# Tuning a minibinder for a bacterial SPOR domain

The target is a SPOR domain-containing protein from Acetobacteraceae, and the binder is a helical miniprotein of 76 residues. Nothing here is measured in the lab: structures and outcomes alike are computed.

Target sequence: MQLAAAGTEEGARADWARLQRRAPELAGRSPVITKLEREGQPTLWRLRTGGFADQAAARAFCAQLREKSVNCIPVAG

Starting design: SRPARRALAQFKAGNPDAFLQTLWDEFGLDPEIIRATSNATSAEGRLRLVRLLRRKGKISQKEFEEFERAIRKAAQ

The binder rests mainly on its second helix. There, Trp24 lies against target Gln2, Leu3, Ala4, Ala5 and Ile73, and Leu20 also leans on Ile73. Binder Asp17 and Asp25 form salt bridges with target Arg59 and Arg46, respectively. From the third helix, Ser38 hydrogen-bonds to target Arg66 and Cys72.

Each design adds mutations to the best binder so far, called the working design, and is compared with it.

## L20F, W24Y and D25E

Gain, loss or no change from L20F, W24Y and D25E?

Result: A large predicted loss.

All three sit on helix 2, and the variant cannot be placed reliably on the target. Phenylalanine adds bulk beside target Ile73, tyrosine offers less ring surface than tryptophan, and glutamate lengthens the side chain paired with target Arg46. Even conservative swaps may upset a close fit, though any of these could be responsible.

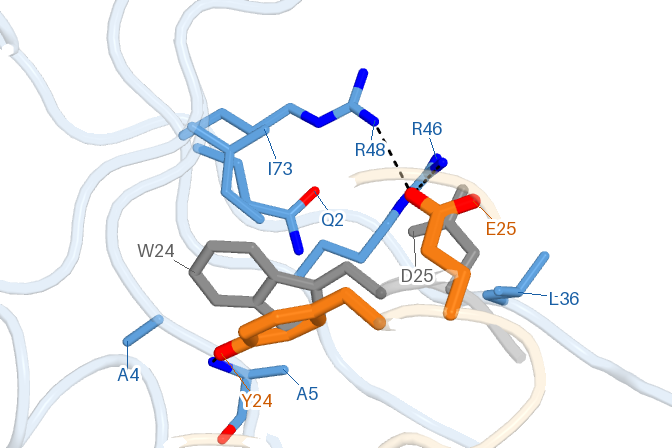
W24Y and D25E, with old side chains in gray, new ones in orange and target residues, including Ala4, Arg46 and Ile73, in blue. Only one of the repeated predictions is pictured each time, with dashes for its possible hydrogen bonds; the text follows the consensus of the predictions, so the two can differ.

## F19M and Q21E

Does binding survive F19M and Q21E intact?

Result: Yes, and it is predicted to improve. This becomes the working design.

On helix 2, Glu21 keeps glutamine's contact with target Val75 and adds a salt bridge to target Arg48. Its neighbor at position 19 has no lasting target contact before or after, while binder Leu29 loses touch with target Pro42. A negative charge facing arginine, at almost the same side-chain size, is the likeliest explanation, although Met19 may contribute.

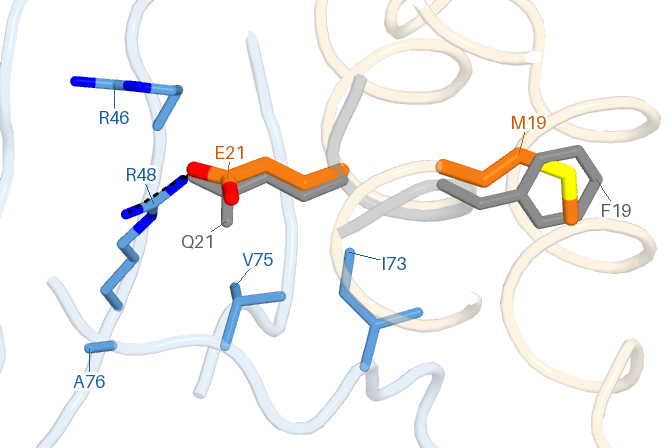
Q21E and F19M, shown with target Arg46, Arg48 and Val75.

## W24T, L29Y and S38L

Are W24T, L29Y and S38L a help, a hindrance or neither?

Result: A major hindrance to predicted binding.

No dependable bound arrangement emerges. Threonine is probably too small to cover the target strands as Trp24 does, and leucine lacks the hydrogen-bonding hydroxyl of Ser38. Tyrosine also enlarges the loop residue that lay against target Ala6 and Leu44. These effects cannot be separated.

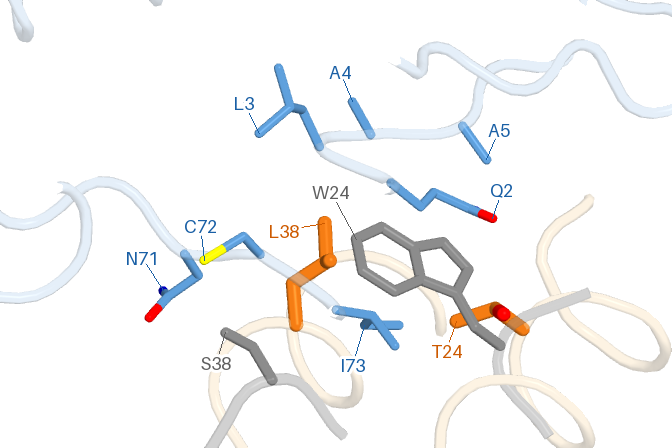
S38L and W24T, shown with target Gln2, Ala4, Asn71 and Cys72.

## W24F and L29D

Do W24F and L29D compromise recognition of the target?

Result: Yes, modelled recognition suffers badly.

Phe24 still meets target Gln2, Ala4 and Ile73 but loses Leu3. In the loop, Asp29 only grazes target Arg38 and Leu44, forming no salt bridge.

Binder Thr37 gains contact with target Ile73, but Leu20 loses it. Binder Asp17 also leaves target Pro74, and Asp25 drops its backbone hydrogen bond with target Arg38, suggesting that helix 2 sits differently.

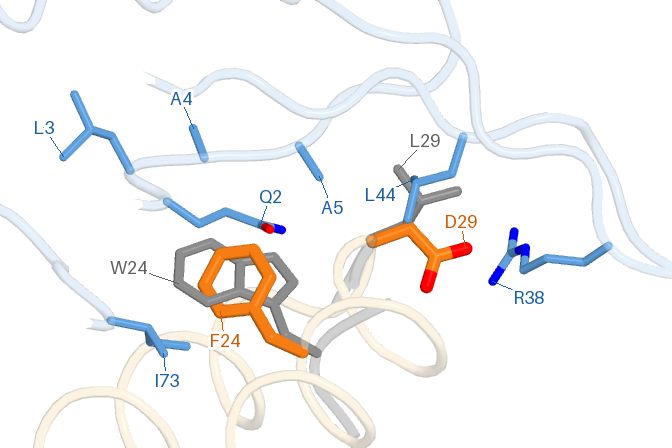
W24F and L29D, shown with target Leu3, Arg38, Leu44 and Ile73.

## W24F, L29G and T37I

What do W24F, L29G and T37I mean for target engagement?

Result: Weaker engagement is predicted.

Phe24 again misses target Leu3, though it reaches Ala5, and Gly29 hardly meets target Leu44. On helix 3, Ile37 settles against target Ile73, which threonine only brushed. Meanwhile binder Asp17, Leu20 and Asp25 lose their respective contacts with target Pro74, Ile73 and Gln2. The recurring losses hint that the smaller ring seats helix 2 less well, but position 29 changes both times too.

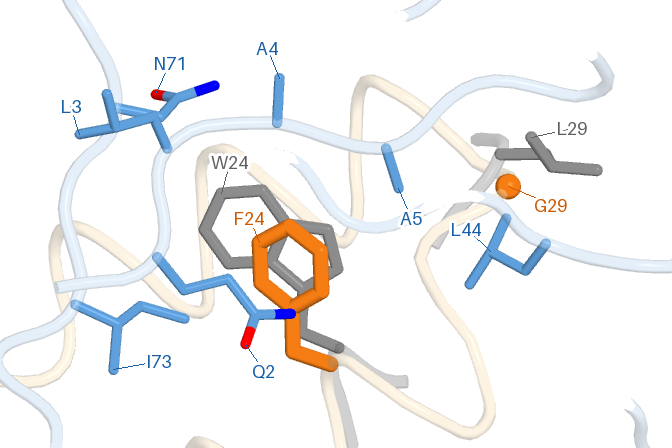
W24F and L29G, shown with target Leu3, Ala5, Leu44 and Ile73.

## E26H, G28E and T37V

Gain, loss or no change from E26H, G28E and T37V?

Result: A predicted gain. All three join the working design.

Where Gly28 only skimmed the surface, Glu28 reaches from the loop to form a salt bridge with target Arg38 and lie against Leu44. His26, on helix 2, makes a backbone hydrogen bond with target Gln41, replacing glutamate's bonds to Arg38 and Gln41. Val37 remains at the fringe of target Ile73.

Binder Asp25 also picks up target Leu44, while Leu29 lets go of target Ala6 and Leu44. The new charge pair plausibly helps, but it is not tested alone.

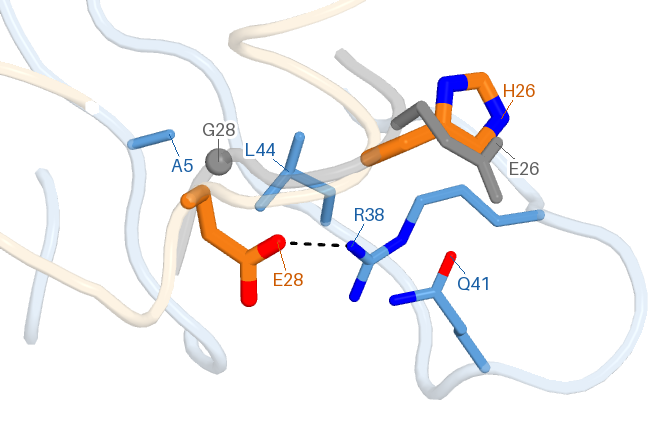
G28E and E26H, shown with target Arg38, Gln41 and Leu44.

## W24Y, E28V and V37F

Does binding survive W24Y, E28V and V37F intact?

Result: No, it is predicted to weaken sharply.

The complex is too uncertain to read new contacts. Valine cannot keep the salt bridge from Glu28 to target Arg38, tyrosine shrinks the central ring, and phenylalanine may crowd target Ile73.

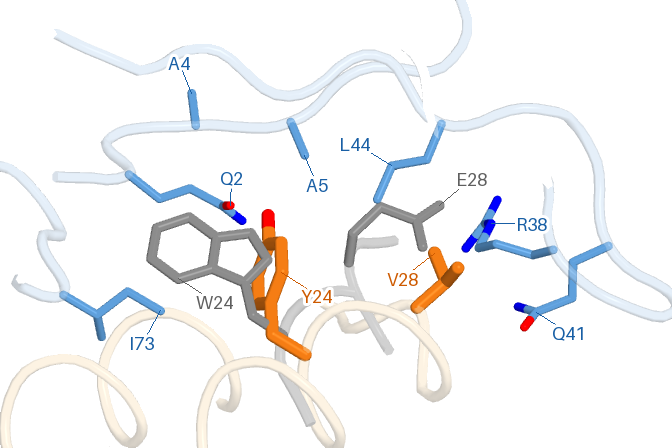
W24Y and E28V laid onto the earlier design's pose, with target Ala4, Arg38, Leu44 and Ile73.

## E28Q, R35N and S38T

What is the verdict on E28Q, R35N and S38T: help, hindrance or neither?

Result: A serious hindrance, by prediction.

Gln28 stays against target Leu44 but, being neutral, gives up the salt bridge to Arg38. On helix 3, position 35 only brushes target Asn71 either way. Thr38 keeps the backbone bond with target Arg66 but trades serine's hydrogen bond to the Cys72 backbone for one to Asn71. Either the lost charge or threonine's extra methyl group could be costly.

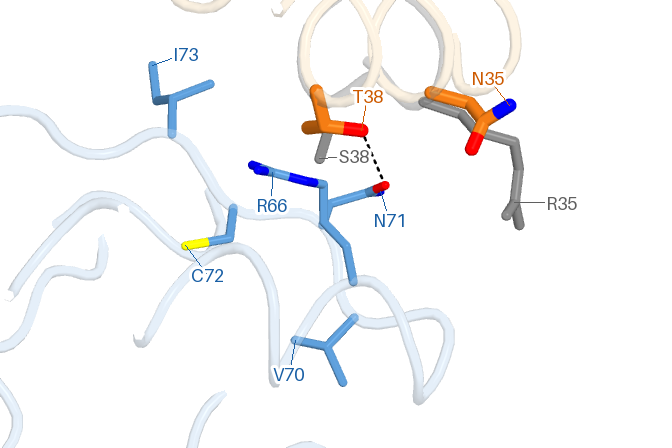
S38T and R35N, shown with target Arg66, Asn71 and Cys72.

## D25E and E28S

Do D25E and E28S compromise recognition?

Result: Yes, computed recognition declines.

Glu25 preserves the links to target Leu36, Arg38 and Arg46, but loses aspartate's hydrogen bond to Gln2 and contact with Leu44. Ser28 touches target Leu44 without pairing with Arg38. This suggests that length matters at binder position 25 and charge at 28.

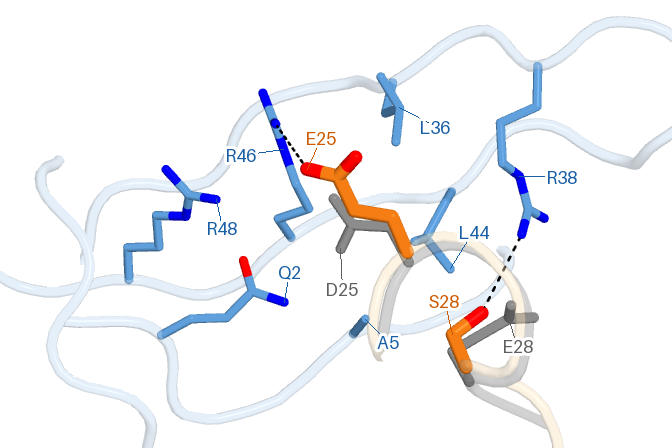
D25E and E28S, shown with target Gln2, Arg38, Leu44 and Arg46.

## R2E, L20E and I34K

What would you predict for engagement after R2E, L20E and I34K?

Result: Much weaker engagement is expected.

The binder finds no convincing position. Its Arg2, on helix 1, had paired with target Glu39, so the charge reversal may bring repulsion. The other mutations put charges where binder Leu20 and Ile34 rested on target Ile73 and Asn71, and burying an unpaired charge is usually expensive.

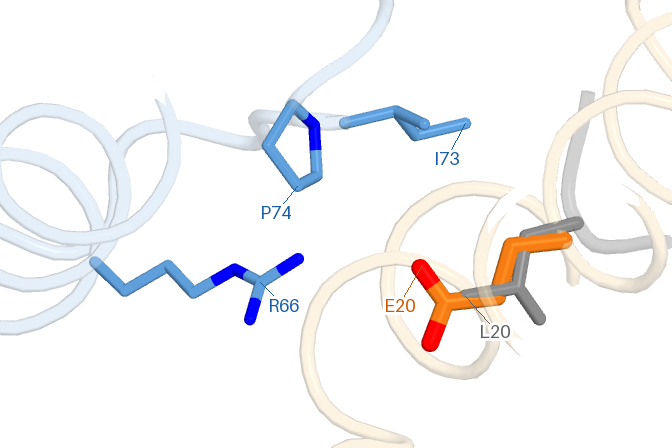
L20E, shown with target Arg66, Ile73 and Pro74.

## D17T and T41Y

Gain, loss or no change from D17T and T41Y?

Result: A heavy loss in predicted binding.

Asp17 had engaged target Gln55, Arg59 and Pro74, and threonine cannot reproduce its salt bridge. Tyrosine adds a large ring at a loop position that scarcely reached target Arg66. Without a trustworthy model of this complex, the lost charge is only a likely cause.

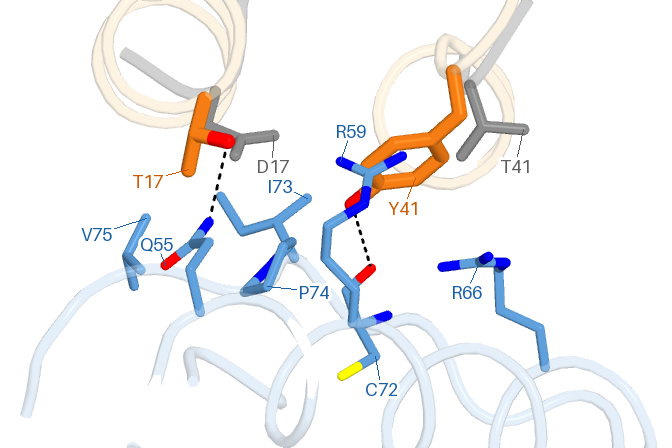
D17T and T41Y, shown with target Gln55, Arg59, Arg66 and Pro74.

## E21G, E28M and N39H

Does binding come through E21G, E28M and N39H intact?

Result: No, modelled binding falls steeply.

Glu21, by now paired with both target Arg46 and Arg48, gives way to glycine, which loses those bridges and may loosen the helix. Met28 spreads over target Ala5, Leu36 and Leu44 but forfeits the Arg38 bridge. Position 39 stays marginal to target Arg66. The added nonpolar contact apparently cannot cover these losses.

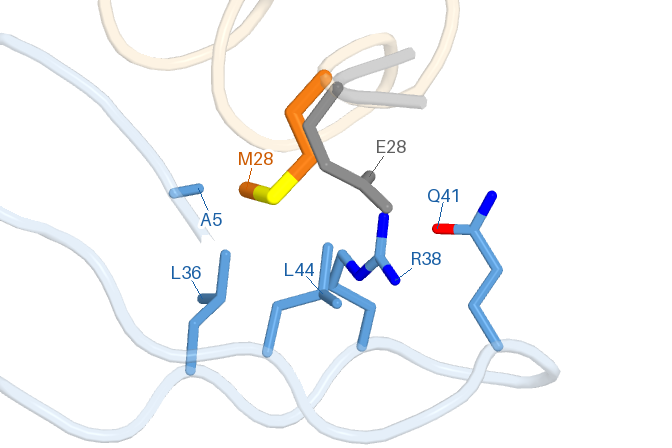
E28M, shown with target Ala5, Leu36, Arg38 and Leu44.

## R2G, D17S and L20Y

Do R2G, D17S and L20Y help, hinder or do neither?

Result: They are predicted to hinder binding greatly.

Glycine and serine remove the charges that paired with target Glu39 and Arg59, while tyrosine may be too bulky for leucine's place on target Ile73. No clear binding arrangement remains to distinguish these explanations.

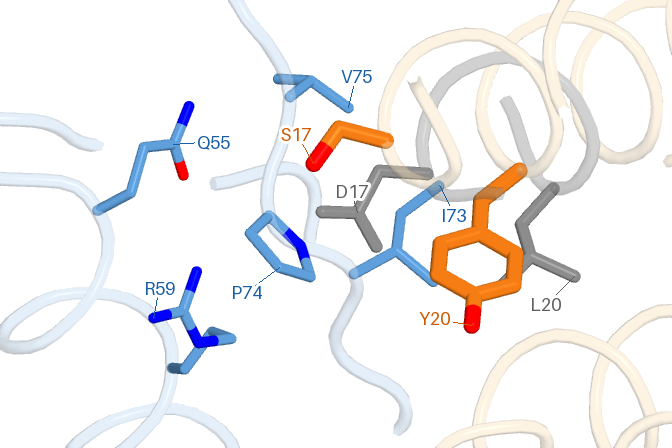
D17S and L20Y, shown with target Gln55, Arg59 and Ile73.

## H26E, V37I and V50I

Is recognition compromised by H26E, V37I and V50I?

Result: Yes, severely, according to the prediction.

The restored Glu26 hydrogen-bonds to target Gln41 in place of histidine's backbone bond. Ile37, like valine, only grazes target Ile73, and position 50 on helix 4 stays out of steady contact. Binder Asp25 loses its hydrogen bond to target Gln2, but these small shifts do not explain so large a drop.

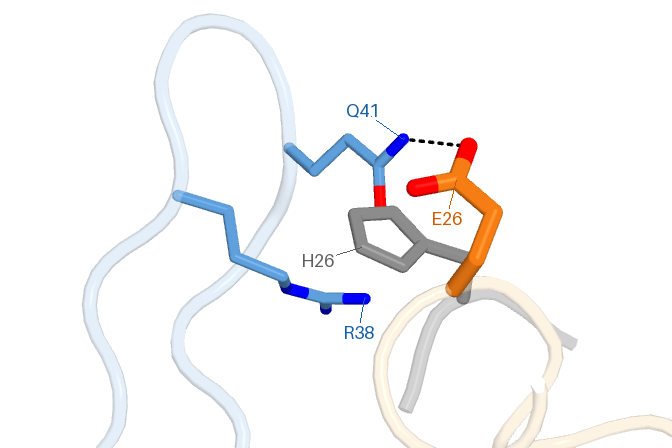
H26E, shown with target Arg38 and Gln41.

## K12F, W24Q and L52Q

How should K12F, W24Q and L52Q affect engagement?

Result: Predicted engagement is far weaker.

Lys12 on helix 1 and Leu52 on helix 4 had no persistent target contacts, whereas Trp24 spanned target Gln2 to Ala4 and Asn71 to Ile73. The variant has no reliable placement. Losing the broad ring is the obvious suspect, though the other mutations could disturb the binder's fold.

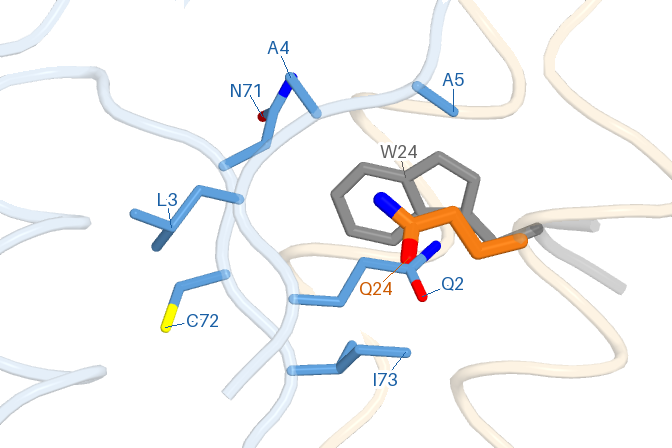
W24Q laid onto the earlier design's pose, with target Gln2, Leu3, Ala4 and Ile73.

## P3V, A9S and L29A

Gain, loss or no change from P3V, A9S and L29A?

Result: A computed gain, and all three are kept.

Positions 3 and 9 lie on helix 1 and position 29 in the loop. None holds a steady target contact just before or after the change, so the contacts leave this improvement unexplained.

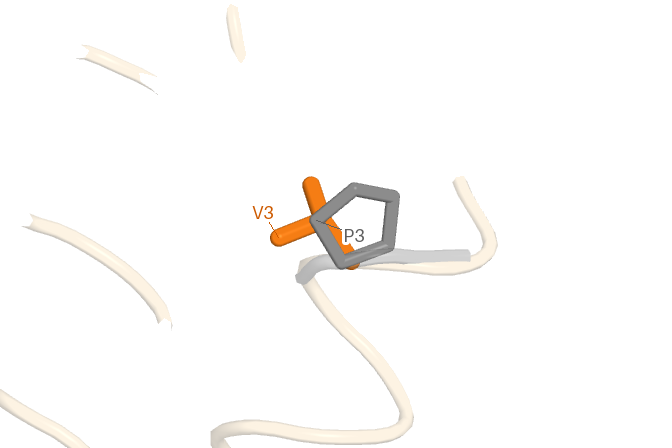
P3V, with no target residue close enough to be drawn.

## What this target wants

The best design carries P3V, A9S, F19M, Q21E, E26H, G28E, L29A and T37V, and is predicted to bind far better than the start.

Final design: SRVARRALSQFKAGNPDAMLETLWDHFEADPEIIRAVSNATSAEGRLRLVRLLRRKGKISQKEFEEFERAIRKAAQ

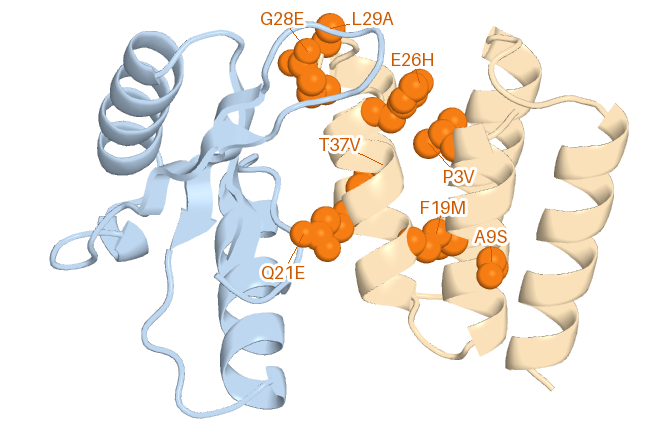
The whole final complex, with the target in pale blue, the binder in pale orange and side chains that differ from the start as orange spheres.

The predictions favor a nonpolar center on helix 2, with tryptophan at 24 across the target's strands and leucine at 20 on target Ile73. Around it, they favor acidic side chains facing the target's arginines: Asp17 for Arg59, Glu21 for Arg46 and Arg48, Asp25 for Arg46, and Glu28 for Arg38. At the edges, the favored binder pairs Arg2 with target Glu39, bonds His26 to target Gln41, rests Ile34 on target Asn71 and fits a small Ser38 against the target's Cys72 backbone.

The predictions argue against replacing Trp24, putting a ring or charge at 20, lengthening Asp25, enlarging Ser38 or removing the salt-bridging charges. Because every mutation comes with others, these preferences are inferences, best supported where they recur, as with Trp24 and Glu28.